Nanobody recognition of archaeal ribosomal protein eL33

A surface rich in arginine, lysine and glycine poses a mixed chemical problem. Its long cationic side chains are well solvated, and its glycines offer a partner only bare backbone. The site considered here, on the archaeal large ribosomal subunit protein eL33, sets loops of this kind beside strands that carry nonpolar side chains. Everything said here about binding, structures and outcomes alike, comes from computational prediction rather than measurement.

Target sequence: MKGKVMNYRGGRRTQKTNQMIIAPEKSSSRDDASKLVGKKVEWTTPGGKKINGEVSRVHGGKGYIIARFEKGLPGQSLGTEVEIRD

Starting nanobody: EVQLVESGGGLVQPGGSLRLSCAASGFSLSDAMVGWFRQAPGQEREFVALIGVINGVTDYSDSARGRFTISRDNAKNTVYLQMNSLKPEDTGVYFCAAEDLELLGDDDDFDYWGQGTQVTVSS

Predicted complex (target, then binder):
């Protein structure tokens, strides 16, 4: 399943760069998003390296999620896709 | 006091265009994810478009993709929805909603909603 990286979790003053708000392509409700909690997430850098993470919680009633990554994602990750699996 | 005020709605013929505005006061939209939603009589409110904080990342409903464009002007503290190729099924009340990302919480839903602006596409 694909998802789009929408933003870092938190605002400019409270931002956590290893936690990302993600819009899953097949999630339109909190219930849909809740089924994704605990799944693996993978972001691939432009150079082909992979950064792994996990869906940690639901974000919002639209059906977004928060994914926690093993390390912070760069700003160029915004607007790109991640792979959500398992 | 935080307020979101929508404007730009009206009556338009099919195939026409409208530009909706969502002006904020009492907080800065530069730190907010902002979405547009719409509701036709007797139906549930449905997602139309959302714009993120950084790099102008956008998300569109299937019905809006390719016809509508969401944008933001942080200098004016305003978000826009440019609606082209309008159809009768686009008729409804359009609401803007903002999630202030500085307000971290368990639910993390939209913190603020406007009162809405009517869009009518008559056939």
């Amino acid at each position: 399943m694909k998802g789009k990286v929408m933003n870092y979790r938190g605002g400019r003053r409270t931002q956590k760069t290893n936690q990302m708000i993600i819009a899953p392509e097949k999630s339109s409700s909190r219930d849909d998003a809740s089924k994704l909690v605990g799944k693996k997430v993978e972001w691939t850098t432009p150079g082909g390296k992979k950064i792994n993470g996990e869906v940690s919680r639901v974000h919002g009633g639209k059906g977004y999620i928060i994914a926690r990554f093993e390390k912070g994602l760069p700003g160029q990750s915004l607007g790109t896709e991640v792979e959500i699996r398992d | 006091e935080v307020q979101l005020v929508e404007s730009g709605g009206g009556l338009v013929q099919p195939g026409g265009s409208l530009r909706l505005s969502c002006a904020a006061s009492g907080f800065s939209l530069s730190d907010a994810m902002v979405g547009w939603f719409r509701q036709a009589p007797g139906q549930e409110r449905e997602f139309v478009a959302l714009i993120g904080v950084i790099n102008g990342v956008t998300d569109y409903s299937d019905s809006a993709r390719g016809r509508f464009t969401i944008s933001r002007d942080n200098a004016k503290n305003t978000v826009y929805l440019q609606m082209n190729s309008l159809k009768p099924e686009d008729t409804g009340v359009y609401f803007c909603a903002a999630e202030d990302l500085e307000l971290l919480g368990d639910d993390d839903d939209f913190d603020y909603w406007g009162q809405g602006t009517q869009v009518t596409v008559s056939s």

Residues are numbered sequentially along each chain, without an antibody numbering scheme. Each design is made from the best one so far, the incumbent, and compared with it.

Design 1. The swap G105R, in CDR3, leaves predicted binding about the same. Neither glycine nor arginine holds a steady contact with the target here. Elsewhere, binder Glu102 adds contacts with target Arg12 and Thr14, while binder Asp108 loses its salt bridge to target Arg57. The starting nanobody remains the incumbent.

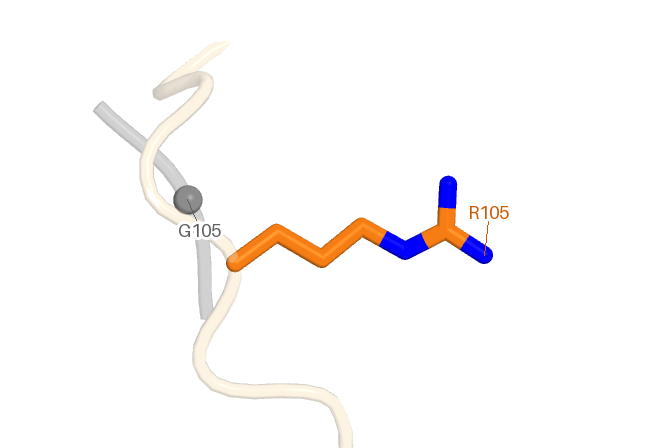
The G105R swap, with old side chains in gray, new ones in orange and target residues in blue, although none is near enough to be drawn here. Here and below, any dashes link polar atoms that lie close in one sampled model; the discussion ignores those that don't recur across predictions.

Design 2. With S30E in CDR1, the calculation shows no clear preference. Serine only grazes target Arg12, and glutamate, despite its complementary charge, finds no lasting partner. Binder Leu104 gains packing with target Thr14 and binder Asp108 pairs with target Arg30, to no net advantage. Ser30 stays.

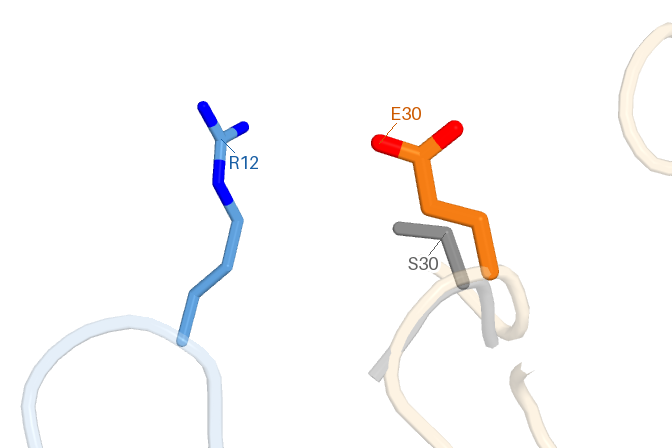
The S30E swap beside target Arg12.

Design 3. Computed binding holds level after V53L in CDR2. Leucine, like valine, merely brushes target Asn7, so the extra carbon adds no useful packing. Binder Ile54 slips from target Leu78, and binder Asp108 from target His59, without evident cost. The swap is not kept.

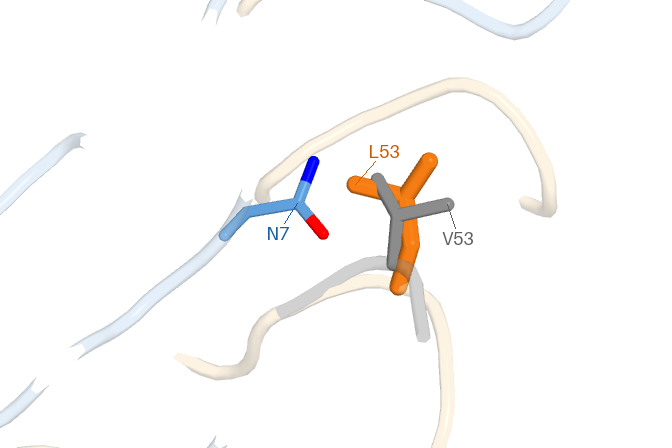
The V53L swap beside target Asn7.

Design 4. E102D shortens an acidic side chain in CDR3, and predicted binding is essentially unchanged. Glutamate lies against target Gly11 and Arg13 and hydrogen-bonds to the backbone of Arg12 and Arg13. Aspartate bonds to the target backbone from Gly11 through Thr14, and to the Thr14 side chain. This loop seems to accept a carboxylate at either reach. Glu102 is retained.

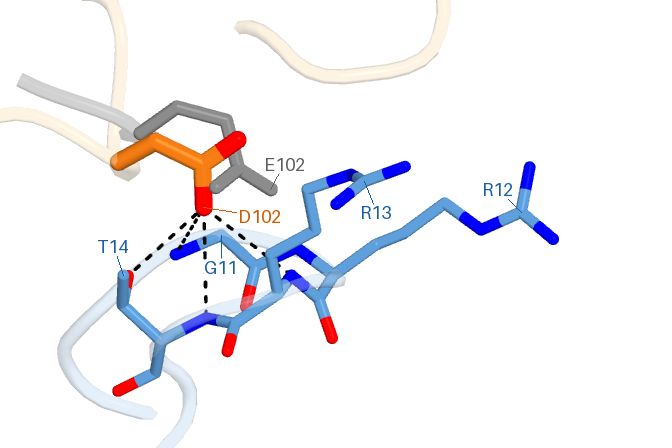
The E102D swap with target Gly11, Arg12, Arg13 and Thr14.

Design 5. L50Y in CDR2 and D108Y in CDR3 are together strongly disfavored by the calculation. In the incumbent, Leu50 rests on target Tyr64, while Asp108 pairs with target Arg57 and lies against His59. The new complex cannot be modelled reliably. Either aromatic ring might crowd the interface, but their effects cannot be separated, and both are dropped.

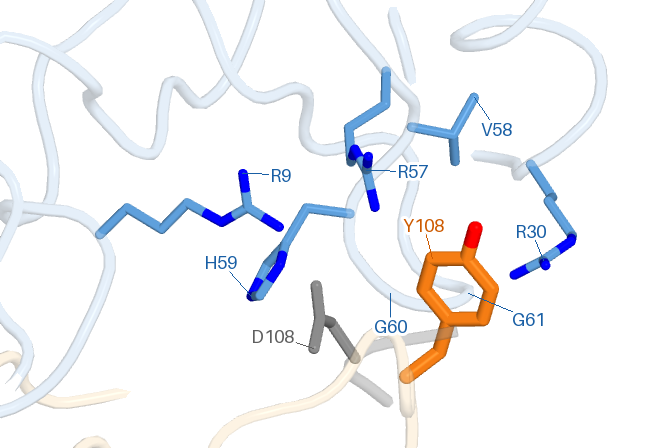
The D108Y swap amid target residues including Arg30, Arg57 and His59.

Design 6. Predicted binding is far weaker with E99T and E102T, both in CDR3. The swaps remove the carboxylates that hydrogen-bond to target His59 and to the backbone of target Arg12 and Arg13, and no dependable binding geometry emerges. Short, neutral threonine plausibly cannot do the same work, though the loss may stem from either position. Both glutamates stay.

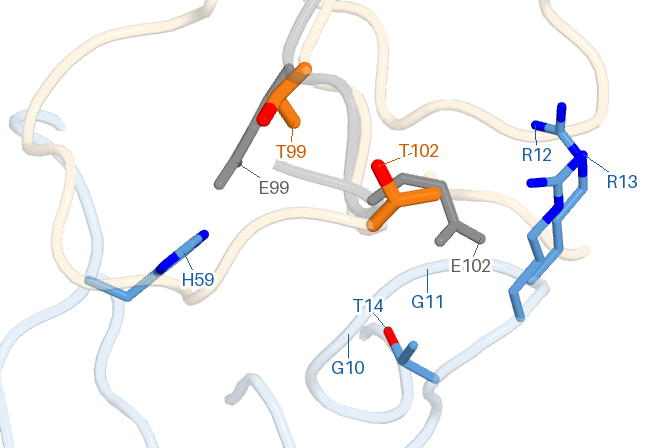
The E99T and E102T swaps with target His59 and the loop from Gly10 to Thr14.

Design 7. When V53L in CDR2 is combined with L101V in CDR3, computed binding goes down sharply. Binder Leu101 fits against target Asn7 and Gly10 and shares a backbone hydrogen bond with Gly11; the variant has no trustworthy placement. Since V53L alone is neutral, L101V is the likelier cause, perhaps because a shorter, β-branched side chain fits this spot poorly. Neither swap is kept.

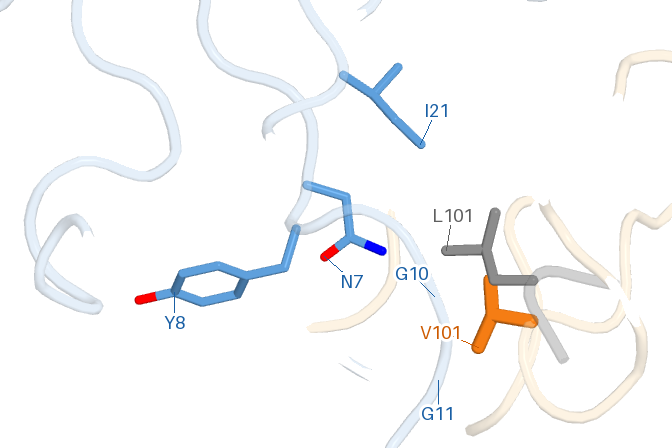
The L101V swap with target Asn7, Tyr8, Gly10, Gly11 and Ile21.

Design 8. The charge reversal D109R, in CDR3, is disfavored by the calculation. Aspartate hydrogen-bonds to the backbone of target Gly61, whereas the arginine complex is too uncertain for contacts to be assigned. Replacing a hydrogen-bond acceptor with a cation near target Arg30 is a reasonable explanation. Asp109 remains.

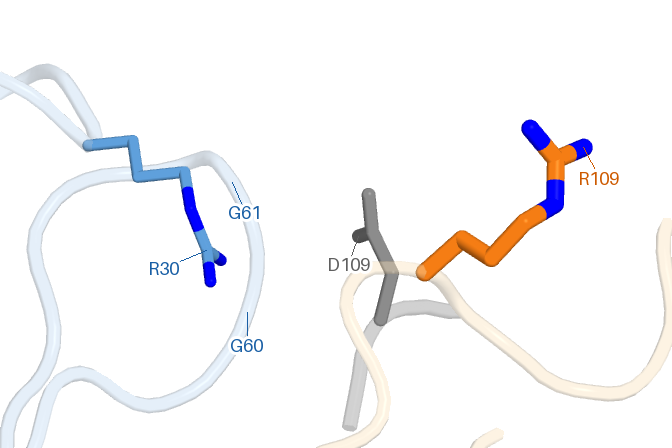
The D109R swap with target Arg30, Gly60 and Gly61.

Design 9. I54L exchanges isomers in CDR2 and makes little difference to predicted binding. Isoleucine touches target Tyr8 and Leu78, while leucine keeps only Leu78, and binder Met33 parts from target Tyr64. The exact branching of this nonpolar side chain appears unimportant. The incumbent stands.

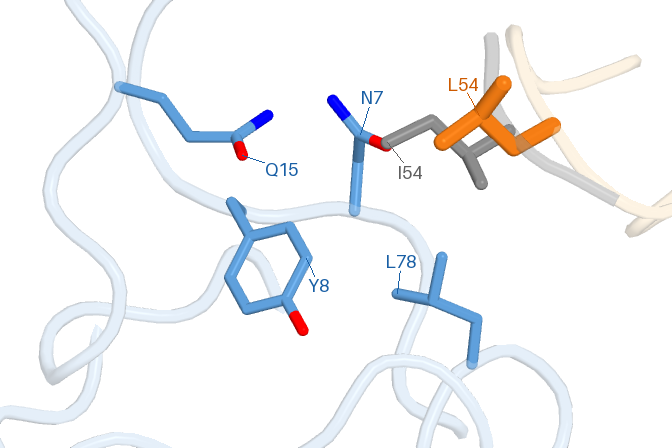
The I54L swap with target Asn7, Tyr8, Gln15 and Leu78.

Design 10. The calculation is indifferent to N55P in CDR2. Proline gives up the hydrogen bond from asparagine to the backbone of target Gly75, and binder Val57 loses its packing against target Lys4. That hydrogen bond may be worth little more than one made with water. Asn55 is retained.

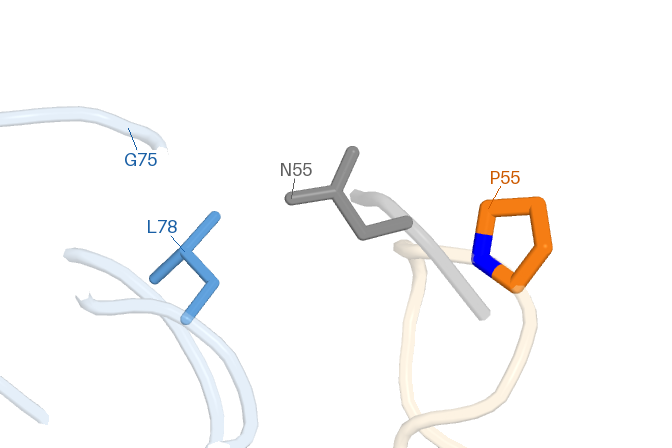
The N55P swap with target Gly75 and Leu78.

Design 11. D108G removes a CDR3 side chain, and predicted binding is stronger. Aspartate forms a salt bridge with target Arg57 and leans on His59, whereas glycine only skims target His59 and Gly60. The contacts alone do not explain the gain; glycine may let the binder loop settle with less strain. This design becomes the incumbent.

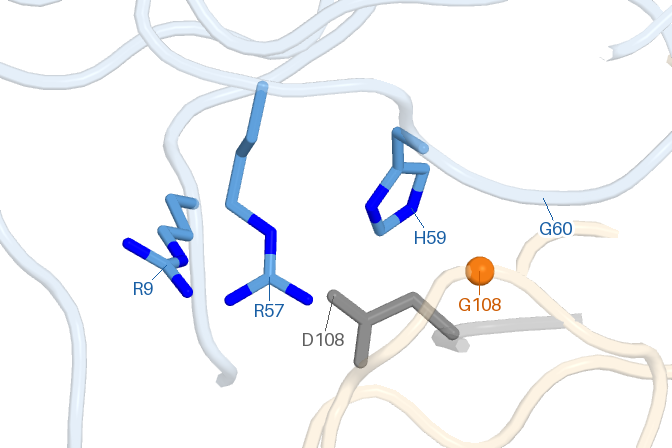
The D108G swap with target Arg9, Arg57, His59 and Gly60.

Design 12. After D106Q in CDR3, computed binding stays about where it was. In the new incumbent Asp106 forms a salt bridge with target Arg9, and glutamine makes no persistent contact. The ion pair seems dispensable, possibly because its attraction barely repays the cost of desolvation. The swap is not carried forward.

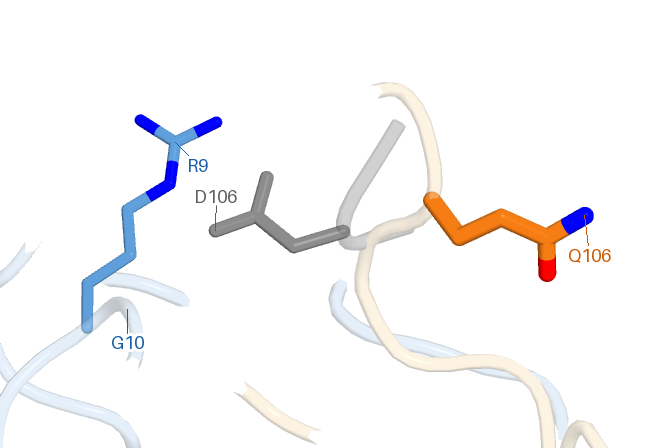
The D106Q swap with target Arg9 and Gly10.

Design 13. V53S, in CDR2, is favored by the calculation. Where valine hardly meets target Asn7, serine hydrogen-bonds to it through both backbone and side chain. Binder Met33 also gains packing against target Asn7, and binder Leu104 against target Thr14. In this setting, a small hydroxyl group appears to suit the amide better than valine or leucine does. Ser53 joins Gly108 in the incumbent.

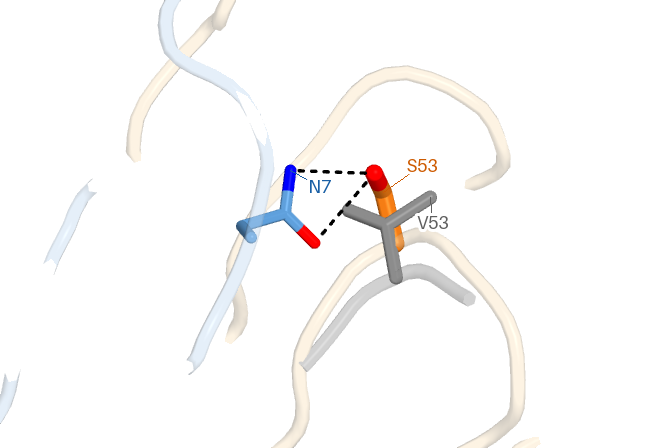
The V53S swap beside target Asn7.

Design 14. Computed binding goes down with E102Y in CDR3. Tyrosine lies across target Gly11, Arg13 and Thr14 but lacks the hydrogen bonds that glutamate makes to Thr14 and to the backbone of Arg12 and Arg13. Binder Leu104 also leaves target Thr14. Given that aspartate is tolerated, the loop seems to prefer a carboxylate to added surface. Glu102 stays.

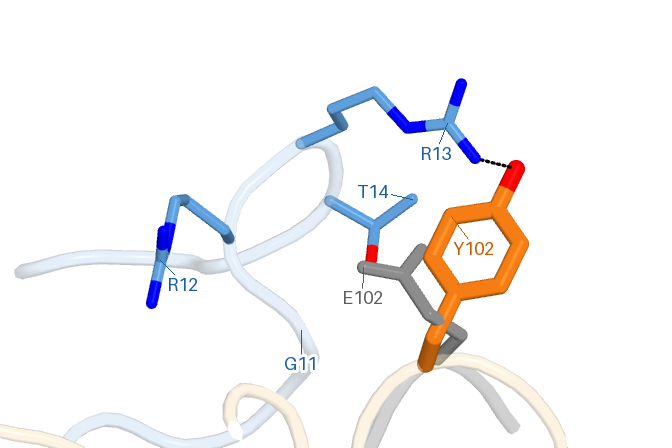
The E102Y swap with target Gly11, Arg12, Arg13 and Thr14.

Design 15. Pairing I54L in CDR2 with L104D in CDR3 has no appreciable effect on predicted binding. Leu54 preserves the contacts with target Tyr8 and Leu78. Asp104 gives up the packing of leucine against target Arg9, Gly10 and Thr14, while binder Asp106 gains a salt bridge to Arg9. Either that packing matters little or the other changes offset its loss. Neither swap is adopted.

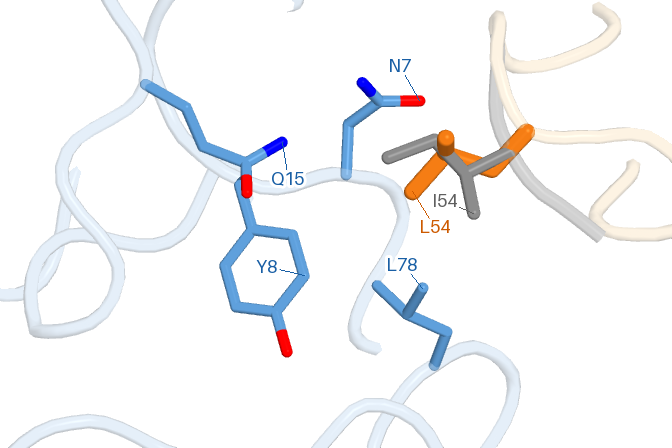
The I54L swap with target Asn7, Tyr8, Gln15 and Leu78.

Design 16. With D31G in CDR1 and G108A in CDR3, predicted binding is weaker. Binder position 31 loses a marginal contact with target Arg12. Ala108 makes a backbone hydrogen bond to target Gly60, but binder Asp107 loses its own. Binder Glu102 and Asp109 gain contacts, while target Asn7 loses the packing of binder Met33 and the backbone bond from binder Ser53. The cost cannot be assigned to one swap, and both are dropped.

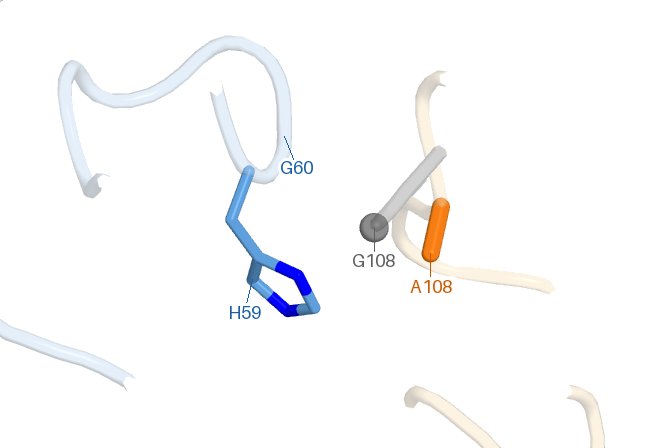
The G108A swap with target His59 and Gly60.

Design 17. G52A and S53M alter adjacent CDR2 positions, and computed binding goes up. Glycine only grazes target Met6 and Asn7, whereas alanine packs against Asn7. Methionine forfeits the hydrogen bonds of serine and has no stable partner. Binder Asp31 now engages target Arg12, binder Ile54 trades target Tyr8 for Gly11, and binder Met33 leaves target Asn7 and Ile21. The added methyl group or the wider rearrangement could be responsible, but neither swap is tested alone. Both enter the incumbent.

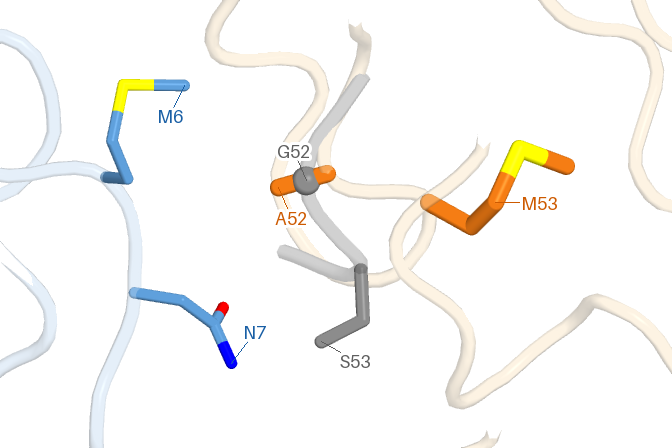
The G52A and S53M swaps with target Met6 and Asn7.

Design 18. The calculation disfavors L50V in CDR2. Valine still meets target Tyr64, as leucine does. Binder Ile54 loses target Gly11, while binder Met33 gains target Met6 and binder Glu102 bonds to target Thr14. These exchanges give no clear explanation, although the shorter side chain may cover the tyrosine ring less well. Leu50 is retained.

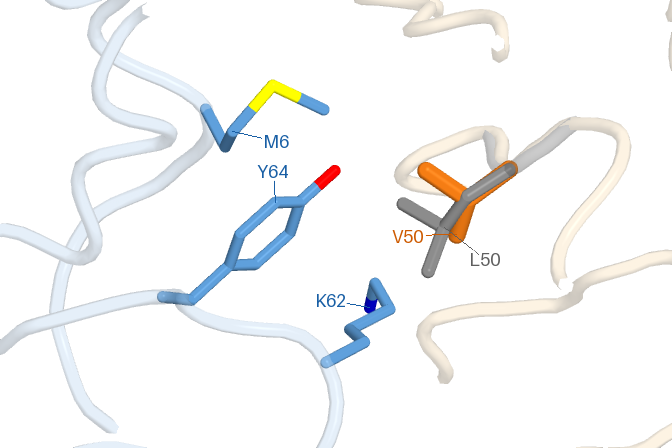
The L50V swap with target Met6, Lys62 and Tyr64.

Design 19. L50G removes the same side chain entirely, and predicted binding is weaker. The contact with target Tyr64 disappears, and new packing of binder Met33 against target Met6 evidently does not compensate. Taken with the valine result, this suggests that the position needs the nonpolar reach of leucine. The incumbent is unchanged.

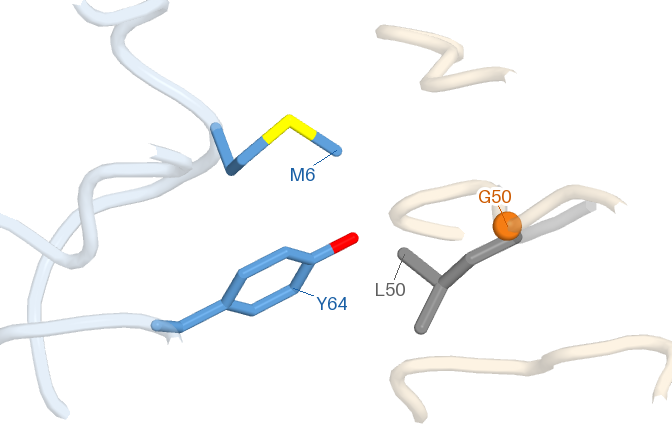
The L50G swap with target Met6 and Tyr64.

The best of the series is design 17, which differs from the starting nanobody by G52A, V53M and D108G. Its predicted binding is far stronger than that of the start, and its interface is modelled with moderate confidence.

Final nanobody: EVQLVESGGGLVQPGGSLRLSCAASGFSLSDAMVGWFRQAPGQEREFVALIAMINGVTDYSDSARGRFTISRDNAKNTVYLQMNSLKPEDTGVYFCAAEDLELLGDDGDFDYWGQGTQVTVSS

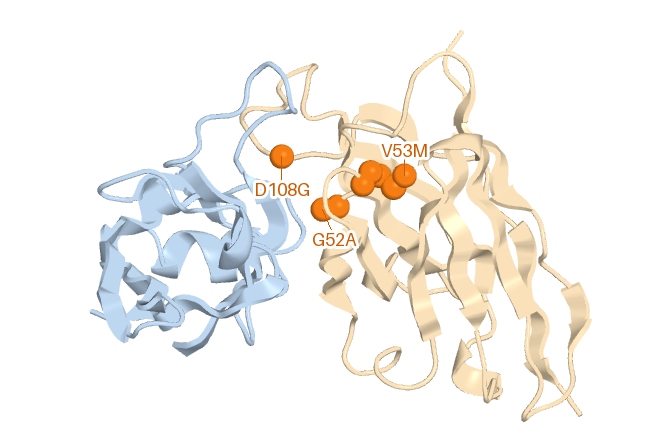
The whole final complex, with the target in pale blue, the binder in pale orange and the side chains that differ from the start as orange spheres.

For this target, the predictions favor a CDR3 that engages exposed backbone. A carboxylate at binder position 102, from glutamate or aspartate, suits the backbone of target Arg12 and Arg13. Beside it, binder Leu101 packs against target Gly10 and Ile21 and makes a backbone bond with Gly11. Binder Asp109 pairs with target Arg30 in the final model, and binder Glu99 bonds to target His59, though its contribution is never isolated. Negative charge is not rewarded everywhere: binder Asp106 can be neutralized without evident cost, and glycine is preferred to aspartate at 108.

In CDR2, the predictions favor leucine at 50 against target Tyr64, and alanine at 52 against target Asn7 in combination with methionine at 53. When position 52 is glycine, serine is preferred to valine at 53. Binder positions 54 and 55 tolerate the swaps tried. Binder Phe47, Val57, Thr58 and Asp59 extend the modelled interface over target Lys4, Met6, Lys62, Tyr64 and Leu78, but their preferences are untested.

On the same computed evidence, the changes to avoid in the binder are valine or glycine at 50, tyrosine at 102, arginine at 109 and probably valine at 101. Tyrosines at 50 and 108, threonines at 99 and 102, and glycine at 31 with alanine at 108 are each disfavored as pairs.